# A nanobody against an SH3b domain-containing protein

Target, an SH3b domain-containing protein from Pseudomonadota: MTIWRRALVALSLLSAAGAALAIDYRSVSVPAAILFDAPSLQGKKLYLIKAQTPVEVVVKLDGWFKVRDAEGTLAWIESRSIGERRTLVVTASKAEVRQSDKPESPVLAELEKWVAVDFIESASPGWAKVRHRDGATGFIRSTQVWGL

Starting nanobody, numbered sequentially along the chain: QVQLVESGGGLVQAGGSLRLSCAVSGRTFSTDGMGWFRQAPGKEREFVATINWILGITLYADSVKGRFTISRDTAKNMVFLQMNSLKIEDTALYYCAVGRGPYIDKYGREDHYNYWGQGTQVTVSS

Predicted complex (target, then binder):
């Protein structure tokens, strides 16, 4: 399911100006990247994030993105550090990856807070299909992650 | 299981130097951030420095910039903290920590580090 289909559904049901805009989720595509307080290498270095970290792209400038992270922090990152792949990050103290998108299905893995997984697609309401770094796929509750 | 063992602490006079070491065992993750934290008596644990394992990118707390240097030896799975121009206020229990997952460090936040050593004491006397 594409971001544009979600935007169209949201506009038709709960219409408000600007409510149809798709959230631009991407992820870090380099081993590690620095977040800055300004779109400049001379800006203050705020923190480091590693590969596979999900971000929301809010502003695009030449060579720079302003991004929001899972904790709501806004900062600038070099655009060359960001790829198109969508990922999710665990925000609960632990998250269960299950065999199917049902609460009674077997647990395949438990993920610690801040572990990232690849996003495959939305599943049943409240669930997302994900792929772990080791190639295994499964289903995780959307309330336990960030990056939708 | 990842285990971290700090060493190199001790008693030193103000203005002196110490080098802390952290031996990492159990796993080698080339993408993880490694850091040093410290806790003085009666205070909360605070961030000191972090380094990215692959790229060597470093961040420091303002209170230690220019005096402390974090480094790593990837062949020996070790992280170091060279501490120069030591001050009495640097007296603390120093912890080595590893951040697993997407954050290496986020402005000294402890909840972004999953594994911790037991600490090594640094005492700076006048």

All structures and binding outcomes here are computed predictions, and none is measured in an experiment.

## CDR3 and positions around it

The first variant, with nanobody substitutions G101R and I104T, is predicted to impair binding. In the starting design, the backbone of G101 hydrogen-bonds to target K50, and I104 rests against target L48 and K50. The variant cannot be placed reliably on the target, so its contacts are unknown. Arginine may be too bulky or too positive beside that lysine, and threonine offers less nonpolar surface than isoleucine.

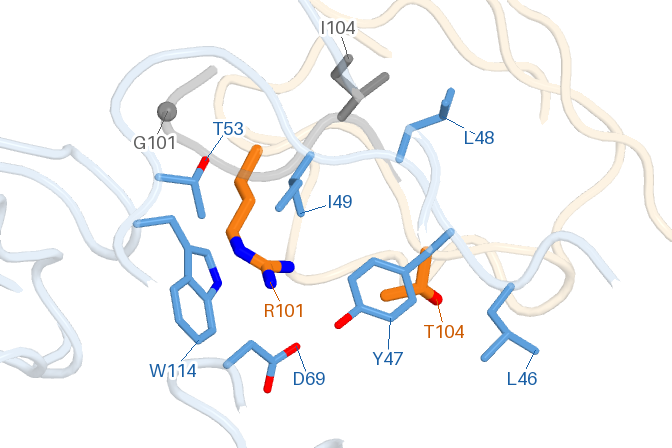
G101R and I104T overlaid on the earlier pose near target L48, I49 and W114, with old side chains gray, new ones orange and target residues blue. Each close-up shows one of several predicted models, with close polar atoms joined by dashes; the text goes by what most predictions agree on, which may be fewer bonds.

For the variant with L59W, G101I and R109H, predicted binding is diminished. Beforehand, L59 in CDR2 has no stable contact, while R109 forms a salt bridge with target E71. No dependable pose emerges. Crowding at position 101 is again plausible, and a mostly neutral histidine would be a poor replacement in the salt bridge.

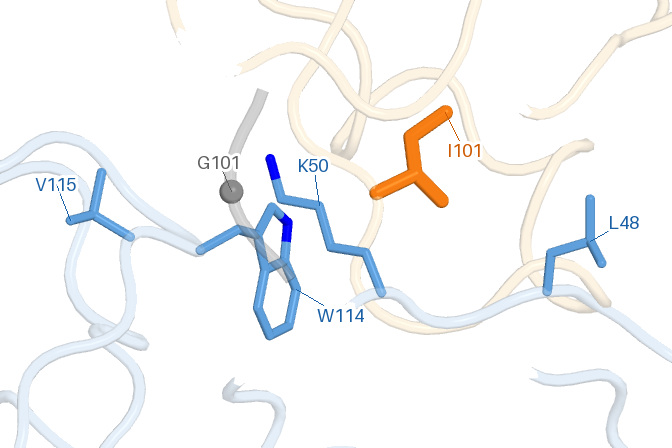
G101I overlaid on the earlier pose, with target L48, K50, W114 and V115.

Taken as a pair, K106P and Y115H appear to disfavor binding in the prediction. Nanobody Y115 has no lasting contact, but K106 lies against target Y47, hydrogen-bonds to T73 and pairs with the acids D69 and E71. The variant's placement is uncertain. Proline has neither the reach nor the charge for that acidic patch, making it the likelier cause.

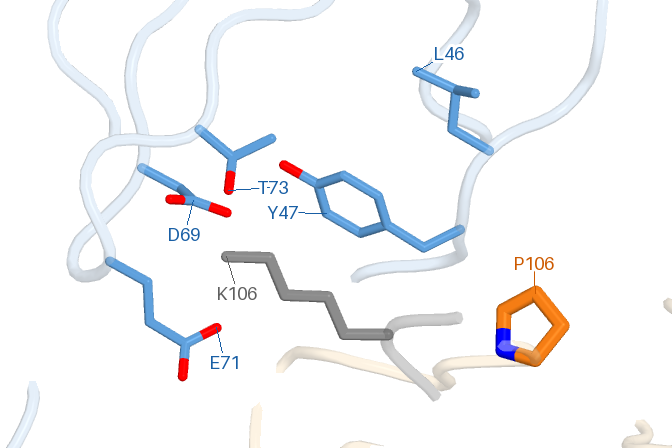
K106P overlaid on the earlier pose, with target Y47, D69, E71 and T73.

With N52D and D111Q, computed binding improves relative to the start, and both are carried forward. D52 sits against target A32, which the asparagine only grazes. Q111 merely brushes the target, giving up the aspartate's salt bridge to K113 and backbone hydrogen bond to W114. It also removes a negative charge from beside target E71, which may outweigh those losses, though neither substitution is tested alone. Meanwhile, target K50 trades a salt bridge with nanobody D32 for a hydrogen bond to the backbone of nanobody T31.

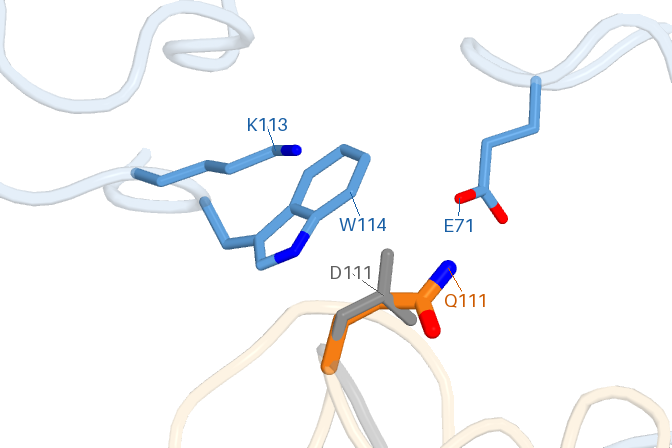
D111Q with target E71, K113 and W114.

## The middle of CDR3

On this prediction, D32Q, P102S and I104Y would make binding stronger, and all three join the best design so far. The pose shifts. Whereas I104 lies on target L48 and K50, Y104 reaches target T53, V89 and W114 and hydrogen-bonds to D69 and E71. A ring tipped with a hydroxyl plausibly suits this partly nonpolar, partly acidic surface.

S102 exchanges the proline's contacts with target K50, T53 and W114 for a hydrogen bond to R133. Nanobody Y107 takes over backbone pairing with target L48, and Q32 in CDR1 makes no consistent contact.

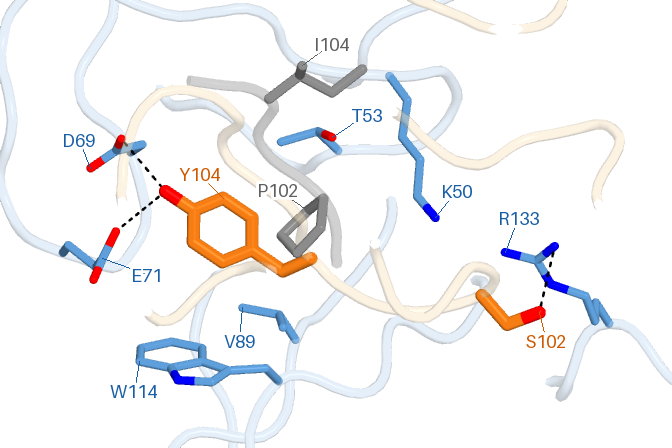
I104Y and P102S, with the old binder overlaid on the new pose, near target D69, E71, W114 and R133.

Should S102Y and K106S be made, recognition of the target is expected to deteriorate. Y102 keeps the hydrogen bond to target R133 and adds packing there. S106 still touches target Y47 but loses the bonds to D69, E71 and T73, so the missing lysine is the more likely explanation.

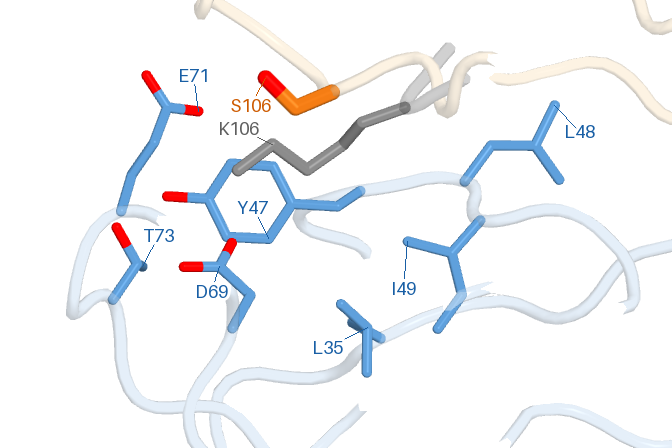
K106S with target Y47, I49, D69, E71 and T73.

Y103P with D105I probably impairs binding, as modelled. In a shifted pose, P103 contacts target K50, T53 and W114 but lacks the tyrosine's hydrogen bond to E112. I105 gives up a salt bridge with target K50 and pairs with the backbone of L48, displacing nanobody Y107 from that role. The lost polar contacts may be worth more than the new packing.

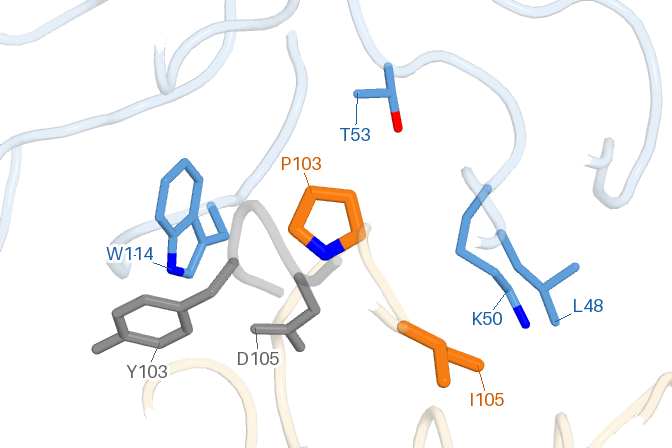
Y103P and D105I, with the old binder overlaid on the new pose, near target L48, K50, T53 and W114.

For the variant combining Y103P, D105I and Y107T, predicted binding is diminished against the best design so far. Positions 103 and 105 behave as in the previous variant. T107 only skims target L46, whereas Y107 lies along L48, and the smaller residue does not rescue the pair.

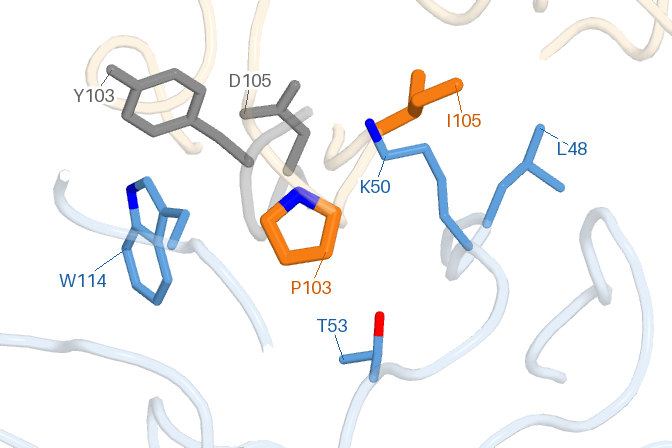
Y103P and D105I in this variant, with the old binder overlaid on the new pose, beside target L48, K50, T53 and W114.

## CDR3 together with CDR1 and CDR2

Taken together, D52S, Y107F and R109P appear to disfavor predicted binding strongly. F107 preserves the tyrosine's contacts with target L48. S52, however, loses touch with target A32 and L48, and P109 stays on target Y47 without the salt bridge to E71. These two look more costly, and contacts gained elsewhere do not compensate.

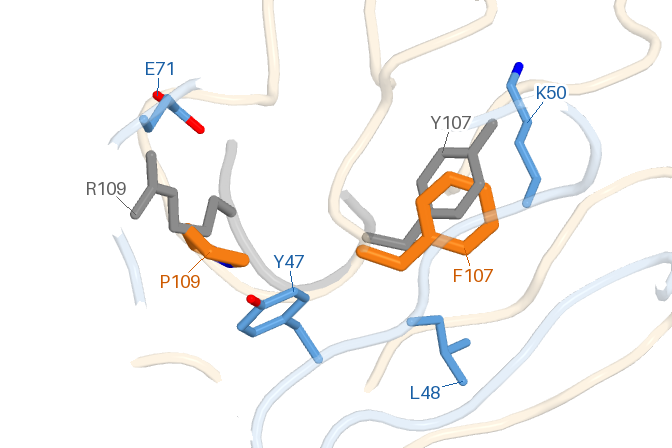
Y107F and R109P with target Y47, L48, K50 and E71.

With L55V and Y103P, computed binding improves greatly over the best design so far, and both are kept. V55 rests on target P31 just as leucine does. P103 leaves the tyrosine's partners, target K50, E112, W114 and V115, to settle against Q52, T53 and A116, with a backbone hydrogen bond to T53. Nanobody Y104 gains target A70 while losing T53 and V89.

Proline may stiffen the loop in a shape that fits here. Both earlier variants with Y103P also carry D105I, which casts suspicion on that substitution, although a contribution from L55V cannot be excluded.

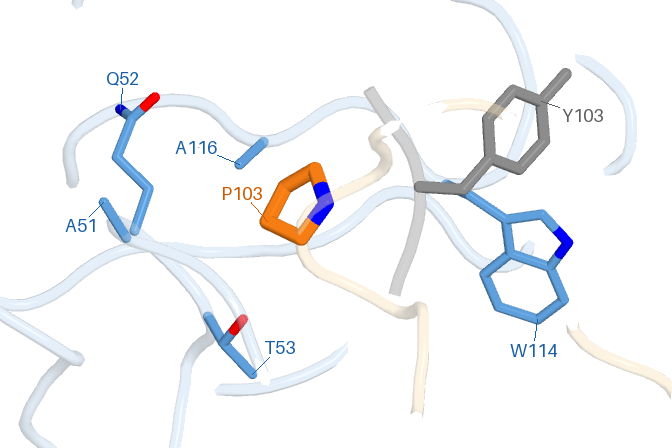
Y103P, with the old binder overlaid on the new pose, near target Q52, T53, W114 and A116.

On this prediction, T31H, V55T and S102K would make binding much weaker. H31 and T55 retain the contacts with target K50 and P31, respectively. K102 replaces a hydrogen bond to the backbone of target W114 with packing on that residue and a salt bridge to E112. These local contacts do not explain the drop. Lost packing of nanobody P103 on target T53, and of nanobody K106 on target D69, may contribute.

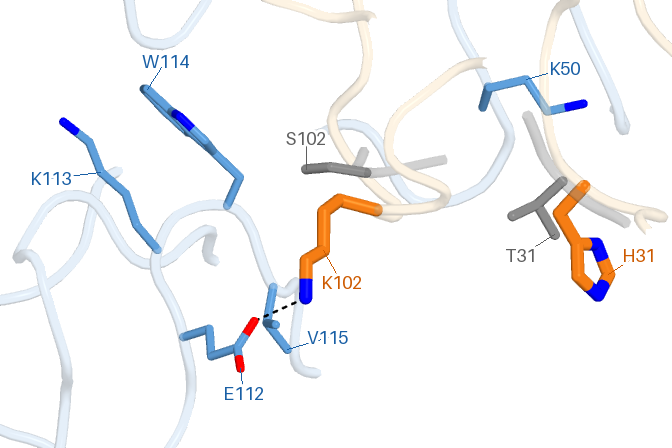
S102K and T31H with target K50, E112 and W114.

Should T31S and Y104P be made, recognition is expected to deteriorate sharply. S31 keeps the backbone bond to target K50. P104 has no stable contact, whereas the tyrosine lies against target A70, E71 and W114 and hydrogen-bonds to E71. The pose moves and nanobody K106 loses its bond to target T73, suggesting that the tyrosine also helps seat its neighbors.

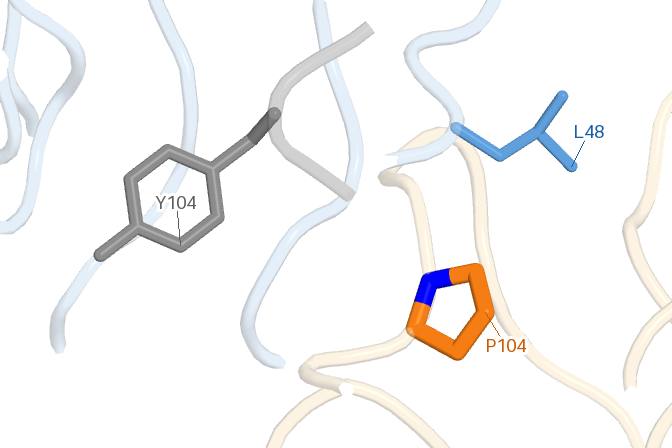
Y104P, with the old binder overlaid on the new pose, near target L48.

## CDR2 and the facing CDR3 residues

L59R with Y104H is predicted to impair binding severely. In the best design so far, L59 lies across target K45, Y47 and L48. The variant has no reliable pose, so explanations are tentative: arginine would bring positive charge near target K45, and histidine may not span the site that tyrosine fills.

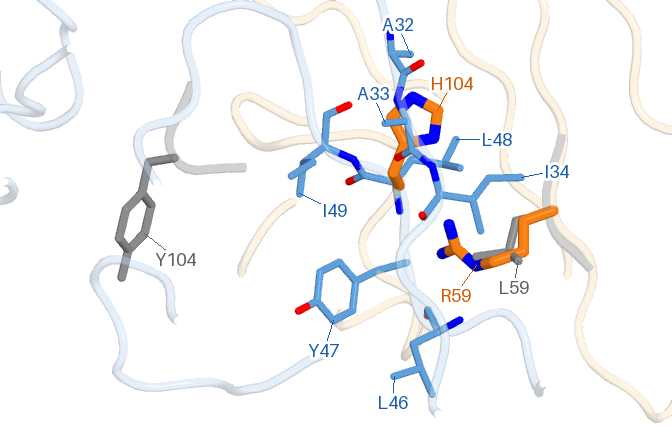
Y104H and L59R overlaid on the earlier pose, with target I34, Y47, L48 and I49.

For the variant with I57E, K106H and Y107G, predicted binding is greatly diminished, and no trustworthy placement is found. Glutamate puts a charge where I57 covers the nonpolar target residues A32 and I34. Histidine is unlikely to sustain the salt bridges to target D69 and E71. Glycine removes the ring lying on target K50 and may loosen the backbone pairing with L48. Any of these could matter.

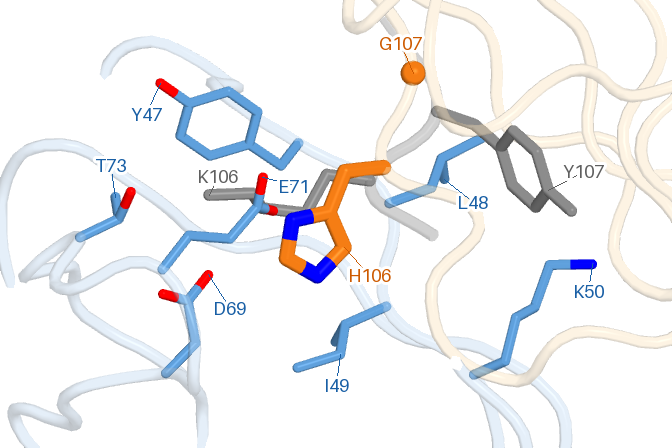
K106H and Y107G with target Y47, L48, K50, D69 and E71.

As a pair, D52N and Y104I appear to disfavor binding in the prediction. Both restore starting residues. N52 still touches target A32 but cannot form the salt bridge that D52 now makes with target K50. I104 contacts target V89 and W114 but loses A70 and the hydrogen bond to E71. Packing alone seems not to replace these polar interactions.

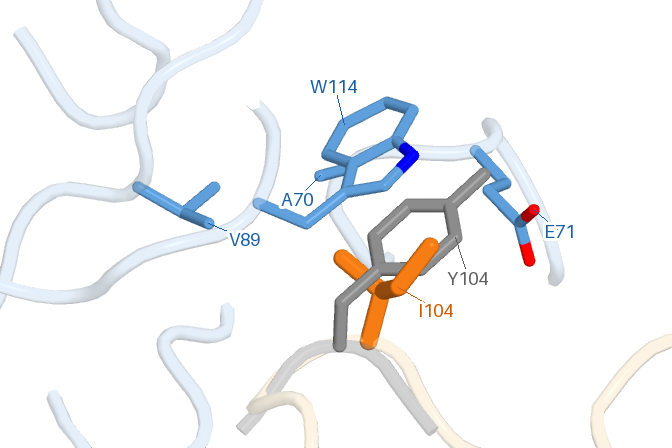
Y104I with target A70, E71, V89 and W114.

With I57V and L59Y, computed binding is far weaker than for the best design so far. Valine shortens the side chain covering target A32 and I34, while tyrosine enlarges the one against target K45, Y47 and L48. This surface may demand a close fit, but without a dependable pose the contacts cannot explain so large a loss.

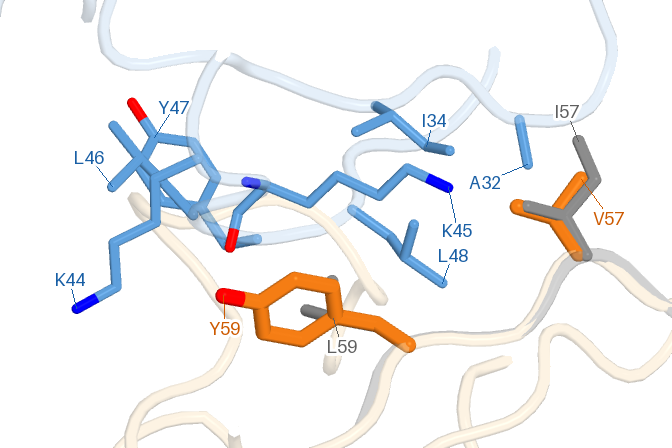
L59Y and I57V overlaid on the earlier pose, with target A32, I34, K45, Y47 and L48.

## The whole interface

The best design overall carries D32Q, N52D, L55V, P102S, Y103P, I104Y and D111Q, and is predicted to bind far better than the start.

Its sequence: QVQLVESGGGLVQAGGSLRLSCAVSGRTFSTQGMGWFRQAPGKEREFVATIDWIVGITLYADSVKGRFTISRDTAKNMVFLQMNSLKIEDTALYYCAVGRGSPYDKYGREQHYNYWGQGTQVTVSS

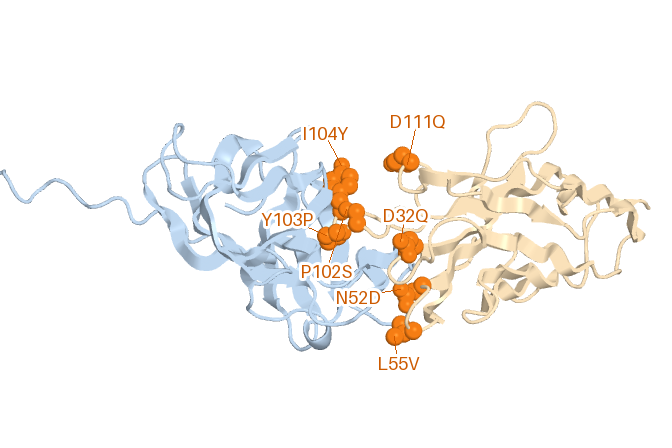
The final complex, with the target pale blue, the nanobody pale orange and side chains that differ from the start as orange spheres.

Every variant changes several residues, so preferences at single positions are inferred. In CDR3, the predictions favor tyrosine at 104 against target A70, E71 and W114, and a long, positive lysine at 106 for target D69, E71 and T73. They also favor proline at 103 against target Q52, T53 and A116, in a design that has V55 and retains D105. Nanobody S102, Y107 and R109 add hydrogen bonds to the target backbone at W114, L48 and L46, respectively.

In CDR2, the predictions favor aspartate at 52 opposite target K50, along with aliphatic side chains: valine at 55 on target P31, isoleucine at 57 on target A32 and I34, and leucine at 59 on target K45, Y47 and L48.

They disfavor variants that replace nanobody D52, Y104, K106 or R109, put a bulky residue in place of G101, or change the size or charge at 57 and 59. An acidic side chain beside target E71 is probably also best avoided.